# Fitting a minibinder to a GAF domain

How does a small protein grip a surface where greasy side chains lie among arginines? Hydrophobic groups favor burial, while charges and backbone amides need water or a polar partner, and a binder has to satisfy both demands at close quarters. Our target is a GAF domain-containing protein from Bacillaceae, and our binder has 70 residues.

Target sequence: MEVIQVEIEQKLHDLCMNTSSDFSAIAHVDQGNQTIRWEYAHGYTNNRFKNMVIRPGKGLSGSVVRFGTTMILDIDTPDRQRTRLQYPIMLAENLVSAVAVPIQMNGKVGGVLLIGSRNEVKYSTEHVEHLKKVADEIAAIKK

Starting binder: SEEERIRRKLRELVRKGDFDGIIDFIEKEFGVRLSKKQVEILRELFEIIIDENPDIAVDMIMLALEYLLQ

Folding the sequences together gives this model.
Amino acid sequence: MEVIQVEIEQKLHDLCMNTSSDFSAIAHVDQGNQTIRWEYAHGYTNNRFKNMVIRPGKGLSGSVVRFGTTMILDIDTPDRQRTRLQYPIMLAENLVSAVAVPIQMNGKVGGVLLIGSRNEVKYSTEHVEHLKKVADEIAAIKK
Amino acid sequence: SEEERIRRKLRELVRKGDFDGIIDFIEKEFGVRLSKKQVEILRELFEIIIDENPDIAVDMIMLALEYLLQ
Repeated sequence: MEVIQVEIEQKLHDLCMNTSSDFSAIAHVDQGNQTIRWEYAHGYTNNRFKNMVIRPGKGLSGSVVRFGTTMILDIDTPDRQRTRLQYPIMLAENLVSAVAVPIQMNGKVGGVLLIGSRNEVKYSTEHVEHLKKVADEIAAIKK
Repeated sequence: SEEERIRRKLRELVRKGDFDGIIDFIEKEFGVRLSKKQVEILRELFEIIIDENPDIAVDMIMLALEYLLQ
């Protein structure tokens, strides 16, 4: 076990507390085939995330990796019902609002950091900037 | 059980990559006709998840159906 699992899990816990979110998670990007797997989570209600494999460029996590940008689904998102069903992690954990940002590693997107809520919320610019800061901290830990 | 039978058939269809077969089975088994929009939603979900473990794909399809058929 080469990764400091306890430190990462503590950051996910603190992130939920600091953003008033119900769920937080980190996905890993396989650099060989660009498939995406959820590696760590806090606030999960089932083990579905542990068995998900997401196709390159698909879903919420795939879009973050493909475009290297923040993805938001919240109270302001048009067609929220359909959009949620395109994001398996949101469906699996019954999230109705979420923000995901890239985790940059070695000049590439190596992961995805997500927070989410089971209630309708609007994620502010301040929430997004905090999430990006935590993503950088996670990248430094994972090296 | 009846749910186990349904999940087993869906697993078979998922392994084959037979999306049209999945829709046909759902419509017959649940006595419904899915709208074009509902079929598109299920198709997009099916295309997002890599089928390394067909049980997770079946589980996600069943969750989506609960949502769509309310």

Every structure and binding change here is computed, and none is measured. Each round makes its substitutions in the running best binder.

## Round 1: E40R

Q: Binder Glu40, in helix 3, has no steady target contact. How is E40R predicted to fare against the running best?

A: About equally. Arg40 sits near the like charge of target Arg82, apparently at little cost. The starting design stays.

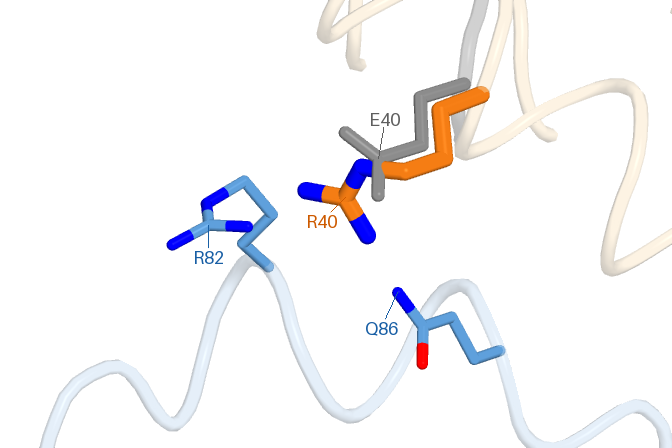
E40R near target Arg82 and Gln86, with the old side chain gray, the new one orange and target residues blue. The close-ups each come from a single predicted structure, whose polar contacts are dashed; the text counts only contacts that most of the models share.

## Round 2: E44K and N53F

Q: Binder Glu44, in helix 3, hydrogen-bonds to target Gln86, while loop residue Asn53 grazes target Asn51. Would E44K with N53F make predicted binding worse or better?

A: Worse, and the model cannot place the binder reliably. Reversing a charge or exposing a greasy ring could each be responsible. Neither substitution is kept.

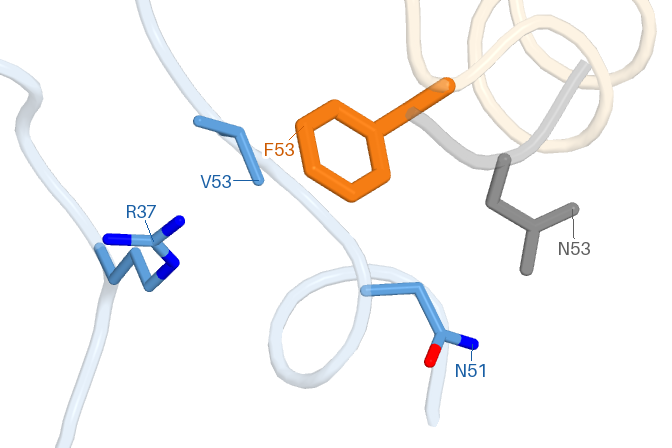
N53F with target Arg37, Asn51 and Val53.

## Round 3: I49Y and L68S

Q: Binder loop residue Ile49 rests on target Pro88, and Leu68, in helix 4, on target Leu85. Is I49Y with L68S predicted to enhance affinity, reduce it or leave it unchanged?

A: To reduce it greatly, with no trustworthy pose. Both substitutions put a hydroxyl at a hydrophobic contact, so either may be costly. Both are dropped.

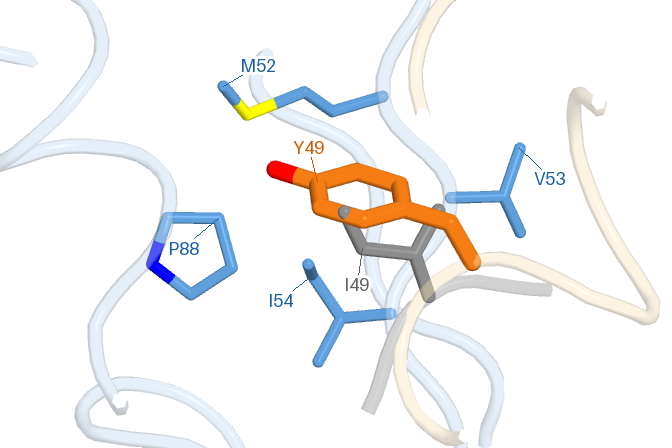
I49Y laid onto the earlier design's pose, with target Met52, Val53, Ile54 and Pro88.

## Round 4: E52Q

Q: Binder loop residue Glu52 forms a salt bridge with target Arg37 and touches target Val53. For predicted binding, is E52Q an upgrade or a downgrade?

A: A downgrade, so Glu52 stays. Gln52 touches target Met52 and Val53 and hydrogen-bonds to the latter's backbone, while binder Asp51 pairs with target Arg55. But the Arg37 bridge goes, binder Ile48 leaves target Ile54, and binder Glu47 and Ile48 lose their backbone hydrogen bonds to target Arg55. Those losses probably outweigh the gains.

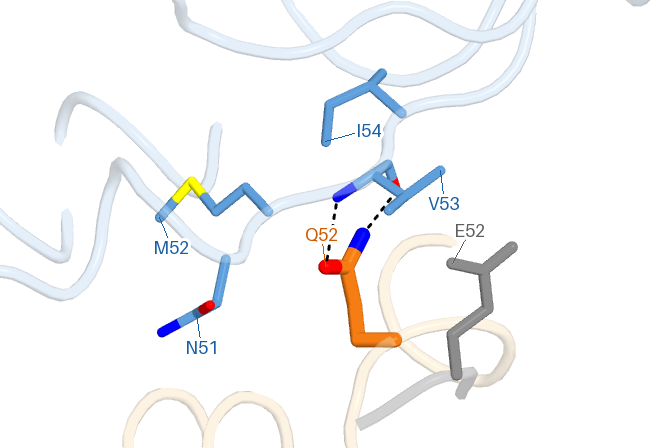
E52Q, with the old binder laid onto the new pose, beside target Asn51, Met52, Val53 and Ile54.

## Round 5: I41F and M60I

Q: Binder Ile41, in helix 3, lies against target Arg82 and Leu85. Met60, in helix 4, nestles among target Met52, Pro88, Leu91 and Ala92. How does I41F with M60I fare in the prediction?

A: Far worse, with the binder's placement uncertain. Both positions stay hydrophobic, which suggests a problem of shape, though we cannot say at which one. The pair is discarded.

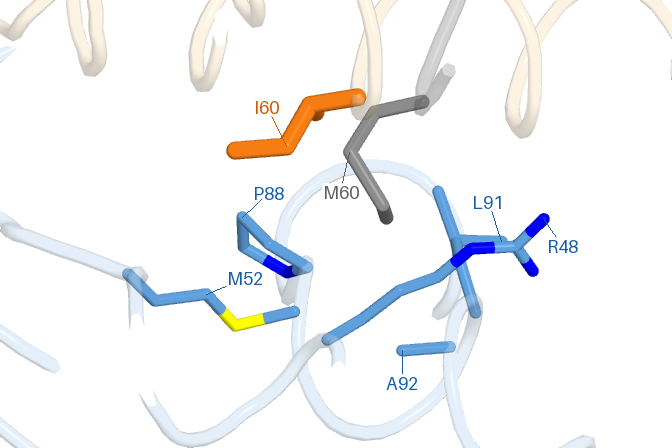
M60I with target Arg48, Met52, Pro88, Leu91 and Ala92.

## Round 6: I41K

Q: Take binder Ile41 alone, against target Arg82 and Leu85. Would I41K make modelled binding worse or better?

A: Worse, and no dependable pose emerges. Lysine would bring a positive charge beside an arginine and probably cover the leucine less well. Ile41 stays.

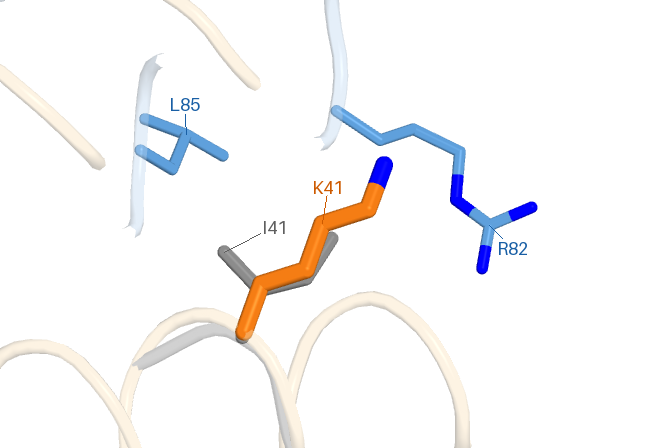
I41K with target Arg82 and Leu85.

## Round 7: Y67Q

Q: Binder Tyr67, in helix 4, leans on target Leu85. In the model, is Y67Q affinity-enhancing, affinity-reducing or neutral?

A: Affinity-enhancing, and it becomes the running best. Gln67 keeps the Leu85 contact and adds a hydrogen bond to target Arg84. Elsewhere, binder Leu45 reaches target Pro88, while binder Glu44 loses its hydrogen bond to target Gln86. Glutamine seems to suit this mixed edge, offering carbon to the leucine and an amide to the arginine.

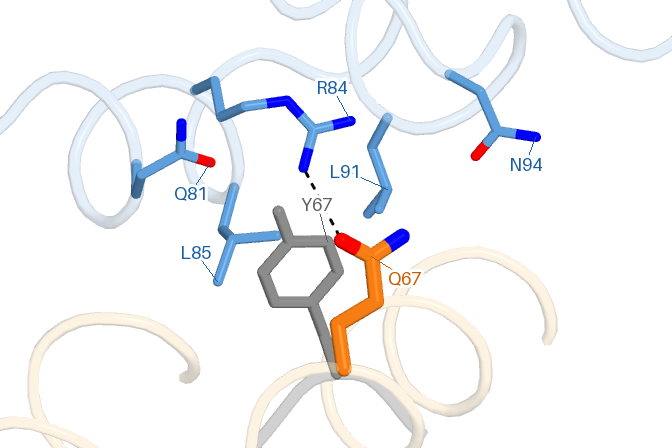
Y67Q with target Gln81, Arg84, Leu85, Leu91 and Asn94.

## Round 8: E47D and L63W

Q: Binder Glu47, in helix 3, has a backbone hydrogen bond to target Arg55. Leu63, in helix 4, touches target Arg48 and Leu91. Is E47D with L63W a predicted upgrade or downgrade?

A: A large downgrade, with no convincing pose. Tryptophan may crowd the interface, but aspartate is also a poorer helix former than glutamate. Neither is kept.

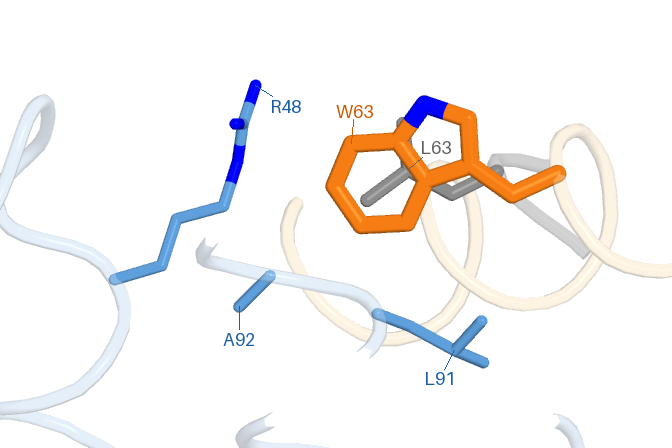
L63W with target Arg48, Leu91 and Ala92.

## Round 9: I56F

Q: Binder Ile56, in helix 4, contacts target Arg48. How is I56F expected to compare with the running best?

A: It fares worse, so Ile56 stays. Phe56 touches target Arg48, Asn51 and Met52, but binder Ile48 loses target Gly59, and binder Ile50 loses target Thr35 and Ile54. The rigid ring may win local contacts by nudging the neighboring loop out of place.

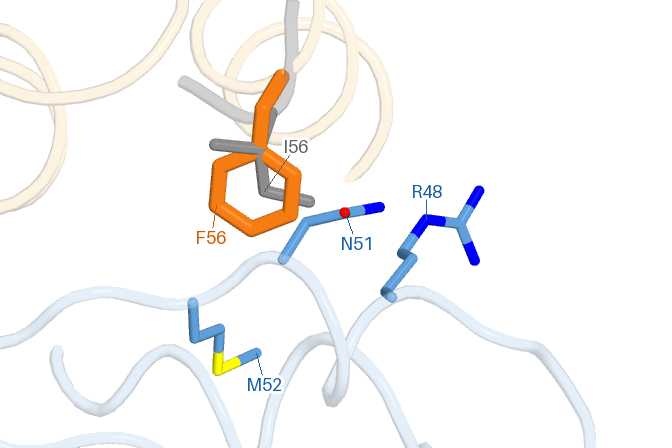
I56F with target Arg48, Asn51 and Met52.

## Round 10: L63I

Q: Binder Leu63 spans target Arg48 and Leu91. Would its isomer, in L63I, bind worse or better in the model?

A: Worse, and it is set aside. Ile63 keeps only Leu91, and binder Met60 loses its own contact with that residue, although binder Ile48 gains target Gln86. Branching closer to the backbone probably alters both reach and neighboring packing.

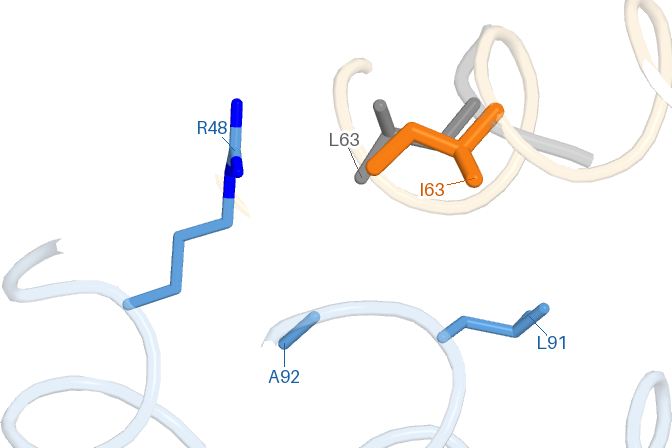
L63I with target Arg48, Leu91 and Ala92.

## Round 11: L45I and L63W

Q: Binder Leu45, in helix 3, rests on target Pro88, and Leu63 on target Arg48 and Leu91. How would you categorise the predicted effect of L45I with L63W on affinity?

A: Strongly affinity-reducing, with the pose unresolved. Tryptophan is again a suspect, but it has not been tested alone, and Ile45 may contribute. Both leucines stay.

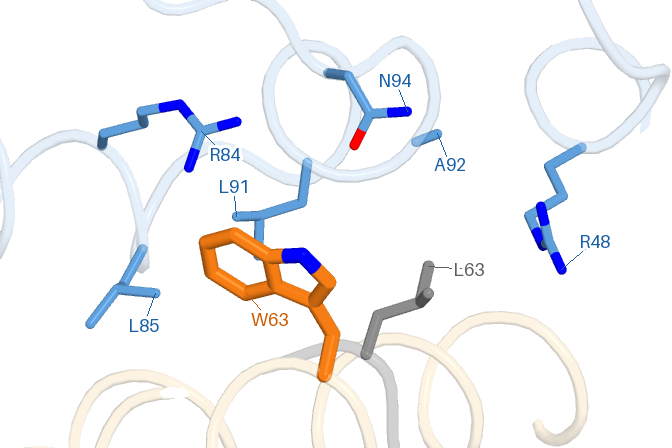
L63W with target Arg48, Arg84, Leu85, Leu91, Ala92 and Asn94.

## Round 12: L63Y

Q: Binder Leu63 still lies against target Arg48 and Leu91. For computed binding, is L63Y an upgrade or a downgrade?

A: A large downgrade, without a reliable pose, so Leu63 stays. This time the position is isolated. Together with the isoleucine and tryptophan variants, the result suggests a snug space that suits leucine's size and branching.

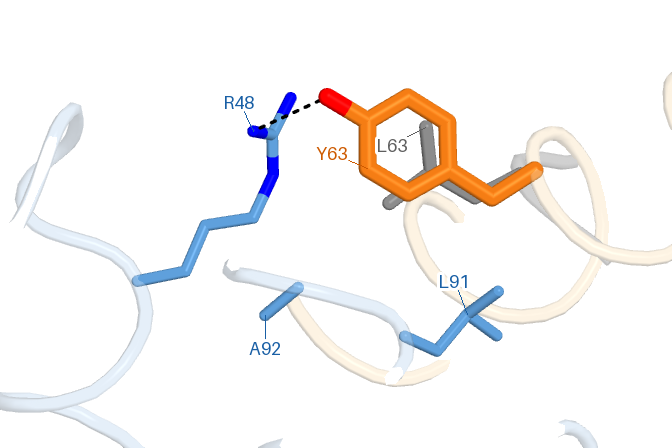
L63Y with target Arg48, Leu91 and Ala92.

## Round 13: I48G and I50V

Q: Binder Ile48, ending helix 3, touches target Ile54, Lys58, Gly59 and Pro88. Loop residue Ile50 touches target Thr35, Val53, Ile54 and Arg55. Their backbones hydrogen-bond to those of target Arg55 and Val53, respectively. How does I48G with I50V fare in the model?

A: Better, and both are carried forward. The backbone bonds survive, and Val50 still touches target Val53 and Arg55. Although Gly48 gives up the side-chain packing, binder Glu44 and Glu47 gain salt bridges to target Lys58, and binder Leu45 reaches target Leu91. Less bulk may let helix 3 settle more favorably, but neither substitution can take sole credit.

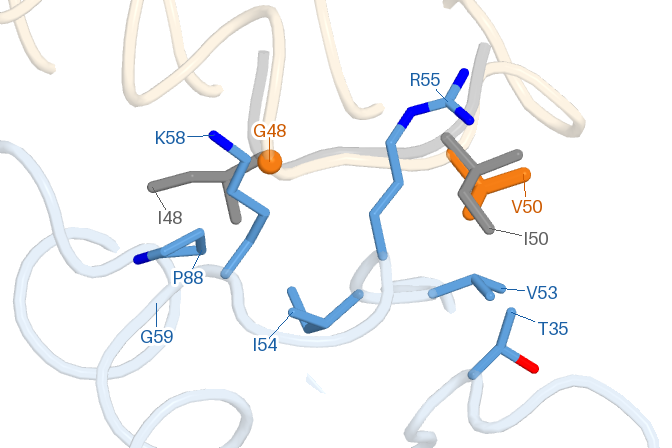
I48G and I50V with target Thr35, Val53, Ile54, Arg55, Lys58, Gly59 and Pro88.

## Round 14: I49F

Q: Binder Ile49 sits on target Pro88. Would I49F make predicted binding worse or better?

A: Better, giving a new running best. Phe49 covers target Met52, Ile54 and Pro88 and makes a backbone hydrogen bond to target Arg55. Binder Ile56 gains target Met52, while binder Val50 loses target Arg55 and binder Glu52 its bridge to target Arg37. The ring probably fills this hydrophobic patch more fully. Round 3 may therefore reflect tyrosine's hydroxyl, L68S or the bulkier loop then present.

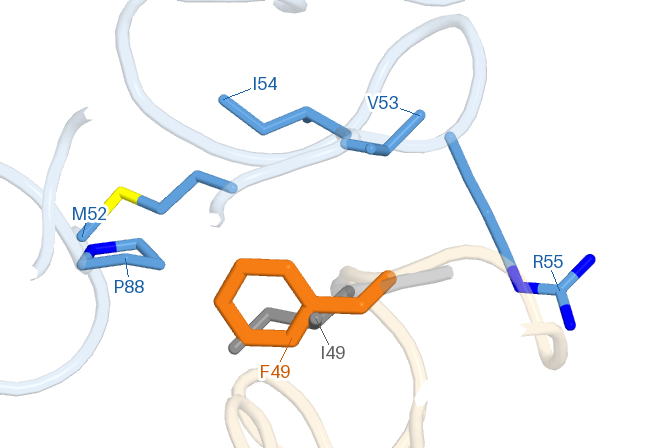
I49F with target Met52, Val53, Ile54, Arg55 and Pro88.

## Round 15: V50Y and D59Y

Q: Binder Val50 touches target Val53 and pairs with its backbone. Asp59, in helix 4, rests against target Arg48 in a salt bridge. Is V50Y with D59Y expected to enhance affinity, reduce it or do neither?

A: To reduce it sharply, leaving the pose in doubt. Tyrosine cannot replace the salt bridge and may also crowd the loop, but we cannot separate these effects. Both are dropped.

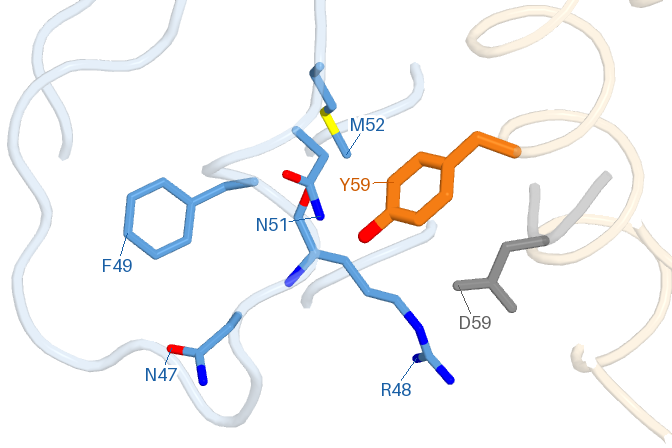
D59Y with target Asn47, Arg48, Phe49, Asn51 and Met52.

## Round 16: F49S

Q: Binder Phe49 covers target Met52, Ile54 and Pro88, with a backbone hydrogen bond to target Arg55. Is F49S a modelled upgrade or downgrade?

A: A large downgrade, so Phe49 stays. Ser49 merely brushes target Val53, and binder Glu47 also loses its backbone hydrogen bond to target Arg55. A small polar side chain presumably leaves the patch uncovered and the loop poorly anchored.

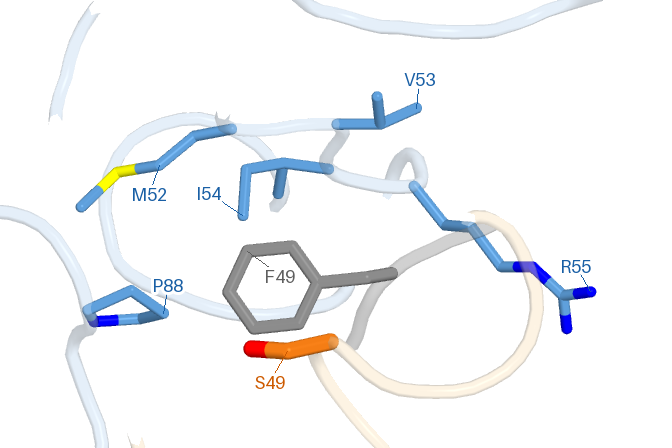
F49S with target Met52, Val53, Ile54, Arg55 and Pro88.

## Round 17: F49D and V50P

Q: Binder Phe49 holds those same contacts, and Val50 touches and backbone-pairs with target Val53. How is F49D with V50P predicted to fare?

A: Far worse, and neither is kept. Asp49 only skims target Val53. Pro50 touches target Val53, Ile54 and Arg55, but lacks an amide hydrogen, and the backbone pairing disappears. Binder Gly48 and Asp51 also lose their bonds to target Arg55. Binder Lys37 no longer sits near the like charge of target Arg82, but that seems small compensation for losing both the ring and the backbone bonds.

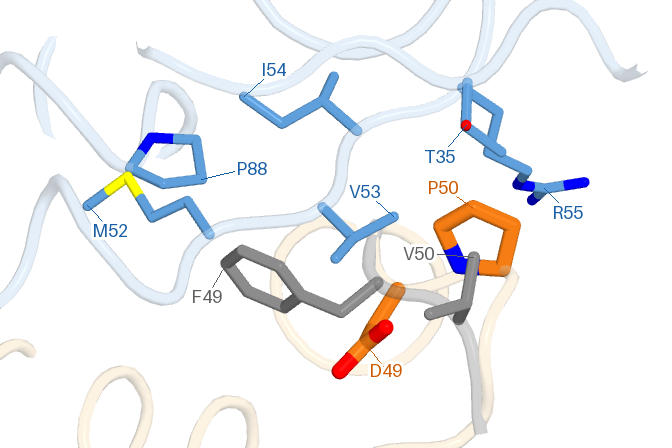
F49D and V50P with target Thr35, Met52, Val53, Ile54, Arg55 and Pro88.

## Round 18: P54A and I56M

Q: In binder helix 4, Pro54 has no steady target contact, while Ile56 now touches target Asn51 and Met52. Would P54A with I56M make computed binding worse or better?

A: Better, and both are kept. Ala54 likewise has no steady contact, while Met56 adds target Arg48. Binder Lys37 gains a salt bridge to target Asp79, and binder Asn53 touches target Val53 and hydrogen-bonds to its backbone, though binder Phe49 loses target Ile54. Flexible methionine may fit where rigid phenylalanine did not, or removing proline may relax the backbone.

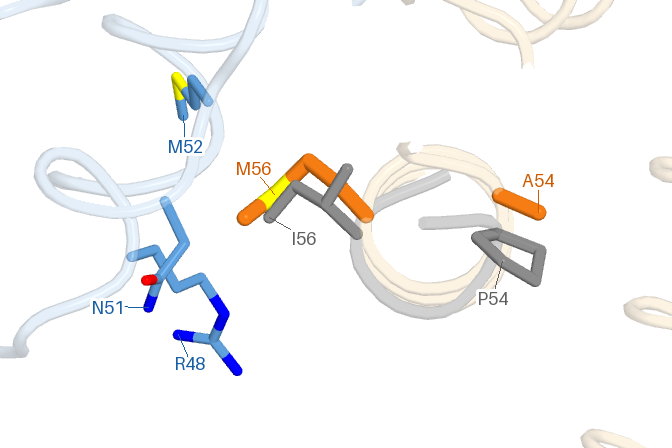
P54A and I56M with target Arg48, Asn51 and Met52.

## What this target wants

The best design overall carries I48G, I49F, I50V, P54A, I56M and Y67Q. It is predicted to bind far better than the start, and its interface is modelled with confidence.

Final binder: SEEERIRRKLRELVRKGDFDGIIDFIEKEFGVRLSKKQVEILRELFEGFVDENADMAVDMIMLALEQLLQ

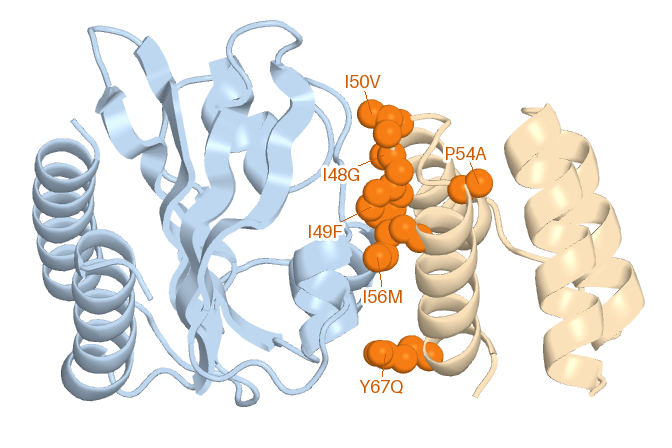
The whole final complex, with the target pale blue, the binder pale orange and side chains that differ from the start as orange spheres.

The predictions favor a closely fitted hydrophobic center. Binder Phe49, Leu45, Met60 and Leu63 share the patch formed by target Met52, Pro88, Leu91 and Ala92, while binder Ile41 and Leu68 cover target Leu85. The clearest preferences are phenylalanine at binder position 49 and leucine at 63.

Beside that center, the predictions favor small binder residues, Gly48 and Val50 as a pair, with backbones bonded to target Arg55 and Val53. Flexible Met56, tested only with Ala54, suits the neighboring surface.

At the rim, the favored design supplies polar partners: binder Gln67 for target Arg84, Asp59 for Arg48, Asp51 for Arg55, Glu47 for Lys58 and Lys37 for Asp79.

On the binder, the predictions argue against lysine at 41, small polar residues at 49, glutamine at 52, phenylalanine at 56, and aromatic rings or isoleucine at 63. Proline or tyrosine at 50 is also suspect, though neither was tested alone.